# Designing a minibinder for a sigma24 family subunit

The target is a sigma24 family specialized sigma subunit of DNA-directed RNA polymerase from Actinomycetes.

Target sequence: MARLPSLLRFAVVLTGDRDLAQDIVQEVLARVQARWRRISETEDLEAHVRRMVLNEYLSWRRFWAVRRLRDVQGSVPDGLWERLAGLGRKQRAVLVLRYYEQLDDGQIADWLGSSRPAVRGLASKSLKTLRLEPELVERIPAEEKS

Starting binder: MSLSKEVIRLQEELKARGYELPPEDIARLMEYSIRADIAKKKYGESGDPEDLRKYQEALEKRIRVLKEVLA

Here is the predicted structure of the unmutated complex.
């Protein structure tokens, strides 16, 4: 099975940038290789490796610098993918974990080293920033004619 | 709710296949998940029948997109 494509896909969704995602996955896989004997006996190896990707994303200093320069150049976003670029890293992570990975608040809190209330507050703030609030829903994308 | 139960069932099927989907399909699924969740919370806070209707519409759209992607 194609484990690397699945991990890379998670990283792309998380970062919004294919090049950054490849860098993060490469760094994580190097760590996995270096610690293979310990990591290979982990229950749920795939979740462990995805958490490593998340942690690397949240701590990535080069991503922060590069992302900041590009964000200054941003145009008006048209879809969800581009709107996610306007979020801070933890805000984006919470939404990706909740809506792509389908984790509940307890699982998200565990992955982020946080609490359920903190996750709920962060998610609420992130959704407000996305402008996918009820009023944005009523601004009628082309698909609302049902 | 039957709509919510159908979403859960389709999400389990997606979990079996979902990592192979194109990024645009993933983004579309995330968008409709978010829209349904926003509508759910709005109704939960207001209790307004209009907000319930909007939530049910959002669930139906999410189900439709899930079925399209899984087809």
């Amino acid at each position: 099975m194609a484990r690397l494509p699945s991990l890379l896909r998670f990283a792309v969704v998380l970062t919004g940038d294919r090049d950054l995602a490849q860098d993060i996955v490469q760094e994580v896989l190097a760590r996995v290789q270096a610690r293979w004997r310990r990591i290979s006996e982990t229950e749920d190896l795939e979740a462990h490796v995805r958490r490593m990707v998340l942690n690397e994303y949240l701590s990535w200093r080069r991503f922060w610098a590069v992302r900041r320069l590009r964000d200054v150049q941003g145009s008006v976003p048209d879809g969800l993918w581009e709107r996610l670029a306007g979020l801070g890293r933890k805000q984006r992570a919470v939404l990706v974990l909740r809506y792509y990975e389908q984790l509940d608040d307890g699982q998200i809190a565990d992955w982020l080293g946080s609490s359920r209330p903190a996750v709920r507050g962060l998610a609420s703030k992130s959704l407000k920033t996305l402008r996918l609030e009820p009023e944005l829903v009523e601004r009628i994308p082309a698909e609302e004619k049902s | 709710m039957s709509l919510s139960k159908e979403v859960i069932r389709l999400q389990e099927e997606l979990k079996a296949r979902g990592y192979e989907l194109p990024p645009e399909d993933i983004a579309r699924l995330m968008e409709y998940s978010i829209r349904a969740d926003i509508a759910k919370k709005k109704y939960g806070e207001s209790g307004d029948p209009e907000d319930l209707r909007k939530y049910q519409e959002a669930l139906e759209k999410r189900i439709r997109v899930l079925k399209e992607v899984l087809a």

Every structure and every verdict on binding here comes from computation, not experiment.

## D37P

Q: Binder D37, in helix 2, forms a salt bridge with target R98 and hydrogen-bonds to and packs against target Y99. What happens with proline there?

A: The variant scores far below the starting design, with no reliable placement on the target. Proline cannot make those polar contacts and probably distorts the helix.

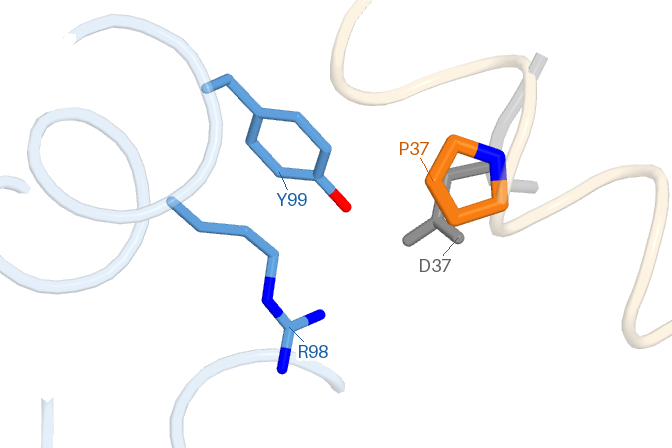
D37P is overlaid on the earlier pose beside target R98 and Y99, with the old side chain gray, the new one orange and target residues blue. Here and below, any dashes link polar atoms that lie close in one sampled model; the text goes by what most predictions agree on, which may be fewer bonds.

## M30Q + I34L + K42L

Q: In binder helix 2, M30 rests on target L80, V96, Y99 and Y100, I34 meets target L80, Y99, L127 and L132, and K42 grazes target P134. How does replacing all three fare?

A: Predicted binding is greatly reduced, and the pose is uncertain. Polar glutamine may suit this hydrophobic patch poorly, but no substitution can be singled out.

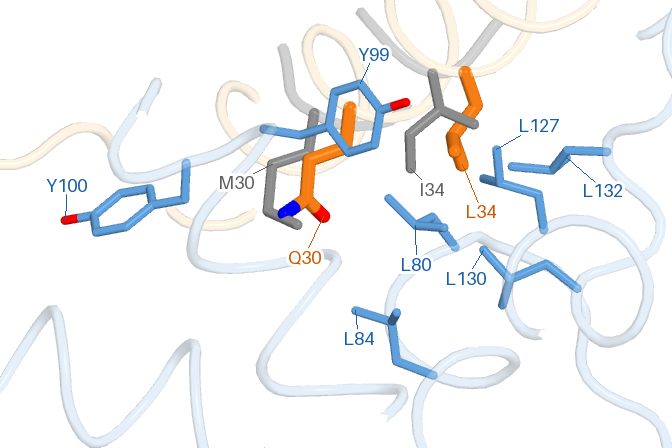
M30Q and I34L are overlaid on the earlier pose near target L80, Y99, Y100 and L132.

## I34V + R64I

Q: Binder I34 lies against the target's leucines and Y99, while R64, in binder helix 3, has no stable contact. What do valine and isoleucine bring?

A: This pair is predicted to bind worse. V34 keeps target Y99 and L132 but loses L80 and L127, and I64 makes no lasting contact. Valine is plausibly too short, though R64I could contribute.

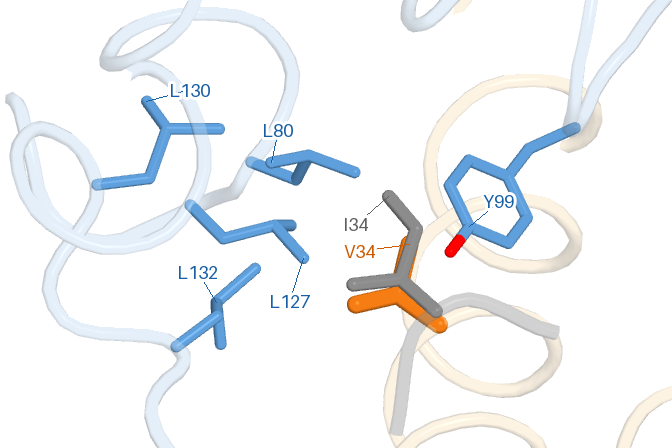
I34V is shown with target L80, Y99, L127, L130 and L132.

## P22N + I34Y

Q: Binder loop residue P22 only brushes target R9. What if it becomes asparagine while I34, on the hydrophobic patch, becomes tyrosine?

A: By the model, the variant is far less likely to bind, and no dependable pose emerges. The rigid ring may crowd the patch, or the loop may loosen without proline.

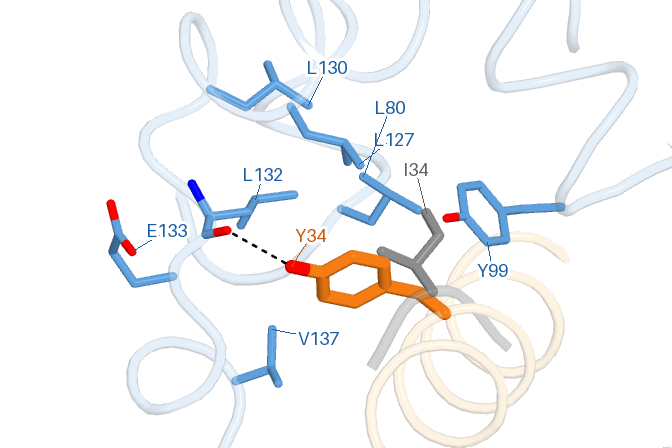
I34Y is shown near target L80, Y99, L127 and L132.

## R62F

Q: R62, in binder helix 3, makes only glancing contact with target Q102. How does phenylalanine do here?

A: It scores far below the starting design and yields no trustworthy pose. So faint an original contact does not explain the drop.

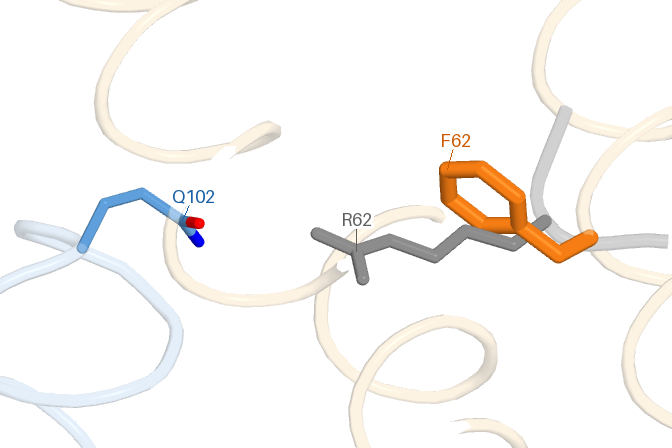
R62F is overlaid on the earlier pose next to target Q102.

## Y19I + K54R

Q: Binder loop residue Y19 leans on target S6, and K54, in binder helix 3, has no regular partner. What follows from changing both?

A: Predicted binding is improved, and this variant becomes the incumbent, the best design so far. I19 has no stable contact, and R54 just grazes target V137. The binder shifts: its E20 gains a salt bridge with target R9 and its I26 reaches target W81, while its D37 loses the bridge to target R98. The repositioning may account for the gain.

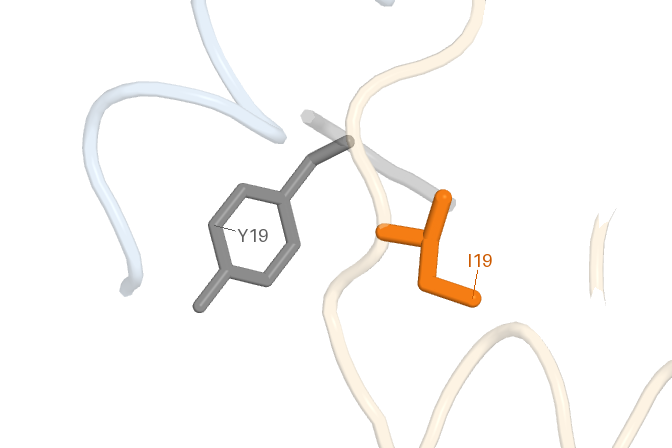
Y19I is shown with the old binder overlaid on the new pose and no target residue close enough to draw.

## E68R

Q: E68, in binder helix 3, has no persistent contact with the target. Does reversing its charge matter?

A: The variant scores above the incumbent and replaces it. R68 also lacks a partner, but binder M30 gains target W81, and binder Q11 and R62 engage target Q102. Binder L21 loses its backbone hydrogen bond to target R9. The effect seems indirect, and its cause is unclear.

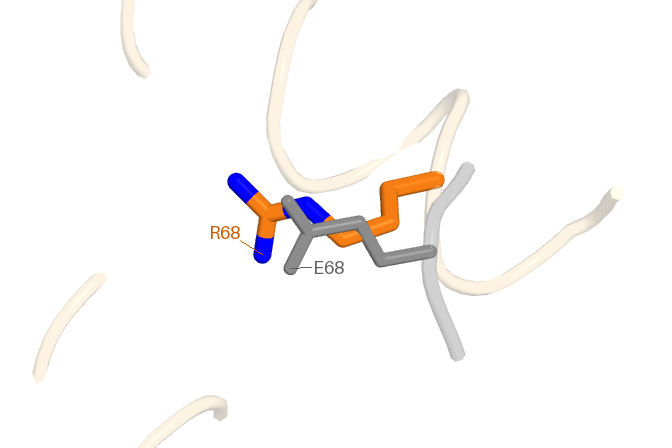
E68R is shown with no target residue close enough to draw.

## Q11T + I26N

Q: Q11, in binder helix 1, hydrogen-bonds to target Q102. I26, in binder helix 2, nestles against target R9, V13, W81 and Y100. How do threonine and asparagine compare?

A: They are predicted to bind much worse. T11 touches target Q102 without the hydrogen bond, and N26 retains only target Y100. Lost hydrophobic packing is a likely cause, although the two substitutions are not separated.

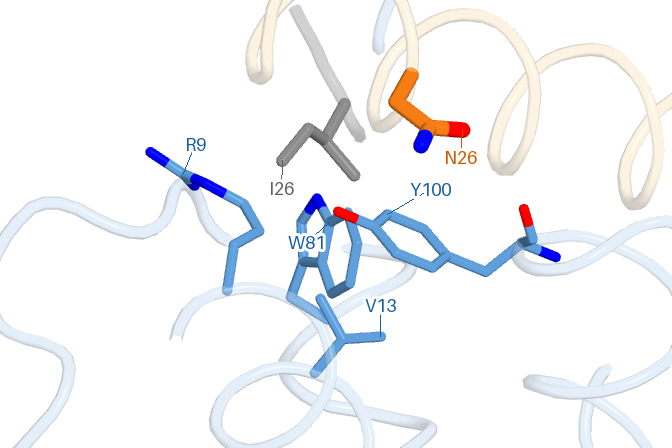
I26N is shown with target R9, V13, W81 and Y100.

## E20Y + L21E

Q: Binder loop residues E20 and L21 now only skim target R9. What comes of tyrosine and glutamate here?

A: The model makes this variant less likely to bind. Y20 grazes target R9 and R18, and E21 grazes target R9 and Y100. The pose moves and binder M30 loses target L80 and W81, which may outweigh such light contacts.

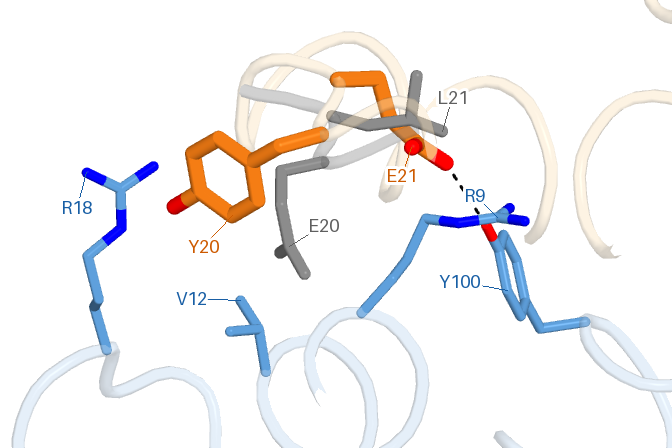
E20Y and L21E are shown near target R9, V12, R18 and Y100, with the old binder overlaid on the new pose.

## Q11Y

Q: Binder Q11 both packs against and hydrogen-bonds to target Q102. What does tyrosine alone do?

A: Predicted binding is reduced. Y11 keeps the packing but, like threonine, lacks the hydrogen bond. Glutamine's flexible amide may be the better match for this polar partner.

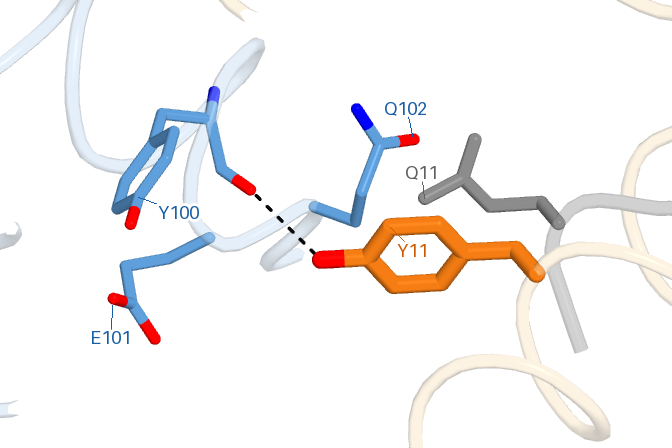
Q11Y is shown with target Y100, E101 and Q102.

## D37I

Q: In the incumbent, binder D37 lies against target Y99 and hydrogen-bonds to it. How does isoleucine fare?

A: The variant falls far below the incumbent in score. I37 still touches target Y99 but cannot form that bond. The binder shifts, making new hydrogen bonds elsewhere while its M30 leaves target L80 and W81. Aspartate's polar contact probably helps set the orientation.

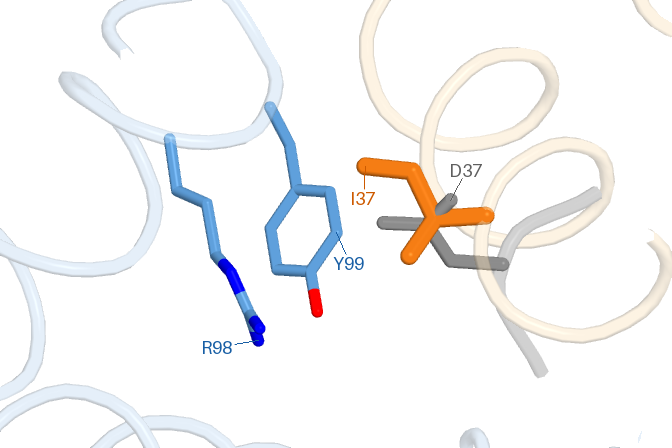
D37I is shown beside target R98 and Y99.

## R54K

Q: Binder R54 lightly touches target P134. What happens on restoring the original lysine?

A: The variant is predicted to bind worse. K54 grazes target E138, the pose shifts, and binder M30 again loses target L80 and W81. This suggests that arginine contributed to the earlier paired gain, perhaps by influencing the pose.

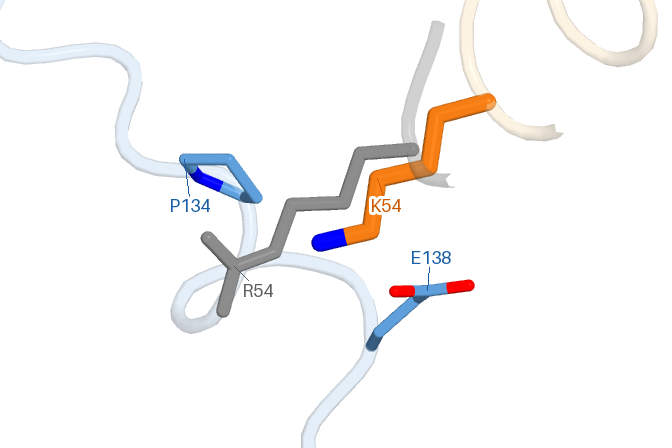
R54K is shown near target P134 and E138.

## I34T + D37V

Q: Binder I34 now contacts target Y99, L130 and L132, and binder D37 hydrogen-bonds to target Y99. What about threonine and valine?

A: Predicted binding drops sharply, leaving no credible pose. Threonine offers less hydrophobic surface and valine has no polar group, so either could be responsible.

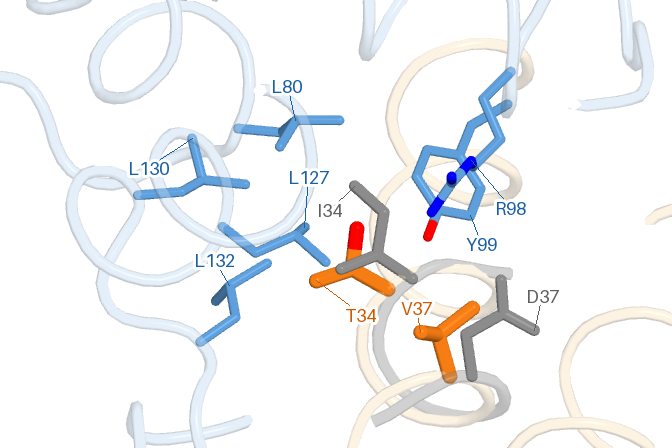
I34T and D37V are overlaid on the earlier pose near target R98, Y99, L130 and L132.

## I34M

Q: With binder I34 still against target Y99, L130 and L132, what does methionine do?

A: By the model, this variant is more likely to bind, and it becomes the incumbent. M34 keeps those partners and adds target L80, L95 and L127, while binder I38 also gains target L127. A long, flexible, unbranched side chain seems to reach farther among the leucines.

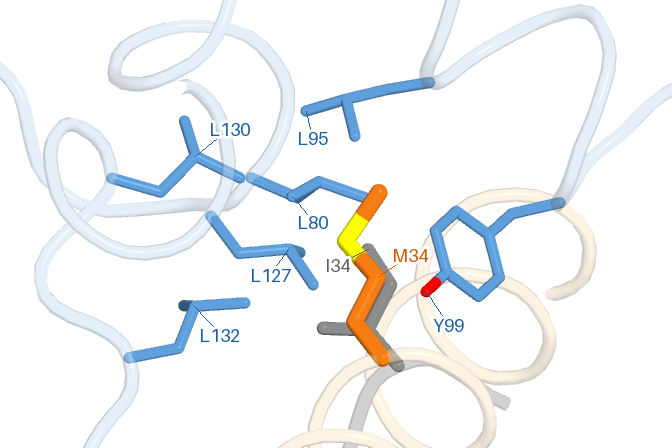
I34M is shown with target L80, L95, Y99, L127, L130 and L132.

## E20L + P23L + R62E

Q: Three binder residues make only faint contacts: E20 with target P5 and R9, P23 in helix 2 with target W81, and R62 with target Q102. How does this combination fare?

A: It scores above the incumbent, and all three substitutions are kept. L20 settles on target P5, L23 packs against target R9, V12 and W81, and binder L21 regains its backbone bond to target R9. E62 has no stable contact, so arginine is dispensable there in this setting. The added hydrophobic packing is a plausible reason, but no substitution is isolated.

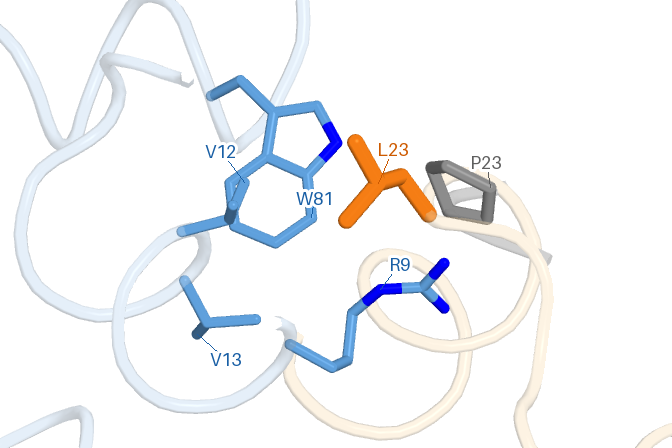
P23L is shown with target R9, V12, V13 and W81.

## K5E + A27G + Y55E

Q: Binder K5, in helix 1, and Y55, in helix 3, have no lasting target contacts, while A27, in helix 2, sits against target L80 and W81. What results from changing them together?

A: Predicted binding is essentially unchanged, so the incumbent stays. Neither glutamate finds a partner, and G27 only brushes target L80 and W81. Binder E31 loses target L132, but a new backbone hydrogen bond between binder L23 and target W81 may offset the lost packing.

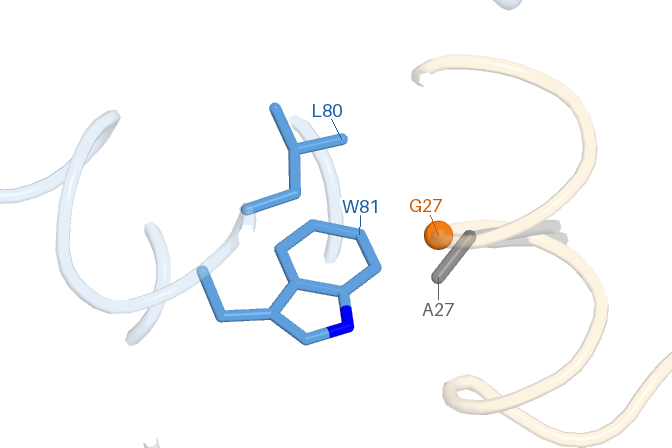
A27G is shown beside target L80 and W81.

## What this target wants

The best design carries Y19I + E20L + P23L + I34M + K54R + R62E + E68R. It is predicted to bind far better than the start, with a confidently modelled interface.

Final binder: MSLSKEVIRLQEELKARGILLPLEDIARLMEYSMRADIAKKKYGESGDPEDLRRYQEALEKEIRVLKRVLA

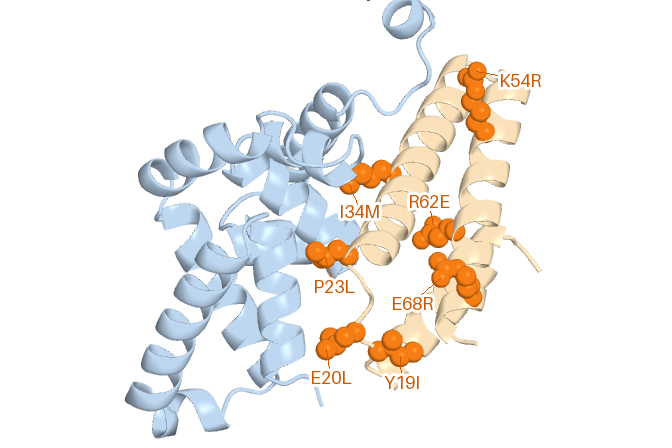
The final complex shows the target in pale blue, the binder in pale orange and side chains that differ from the start as orange spheres.

The predictions favor a hydrophobic face on binder helix 2. Binder L23 and I26 cover the area around target R9 and W81, while M30 spans target L80, W81, V96, Y99 and Y100. Binder position 34 does best with flexible methionine among the target's leucines, supported by binder I38. In the binder's loop, L20 adds packing on target P5, and L21 bonds to target R9 through its backbone.

Polar side chains are favored alongside this face: binder D37 to hydrogen-bond with target Y99, and binder Q11 beside target Q102. The model also prefers arginine at binder positions 54 and 68, despite little or no direct contact.

The predictions argue against proline or isoleucine at binder position 37, tyrosine at 11 and phenylalanine at 62. On evidence from combined substitutions only, they also discourage polar residues at binder positions 26 and 30, and short or aromatic side chains at 34.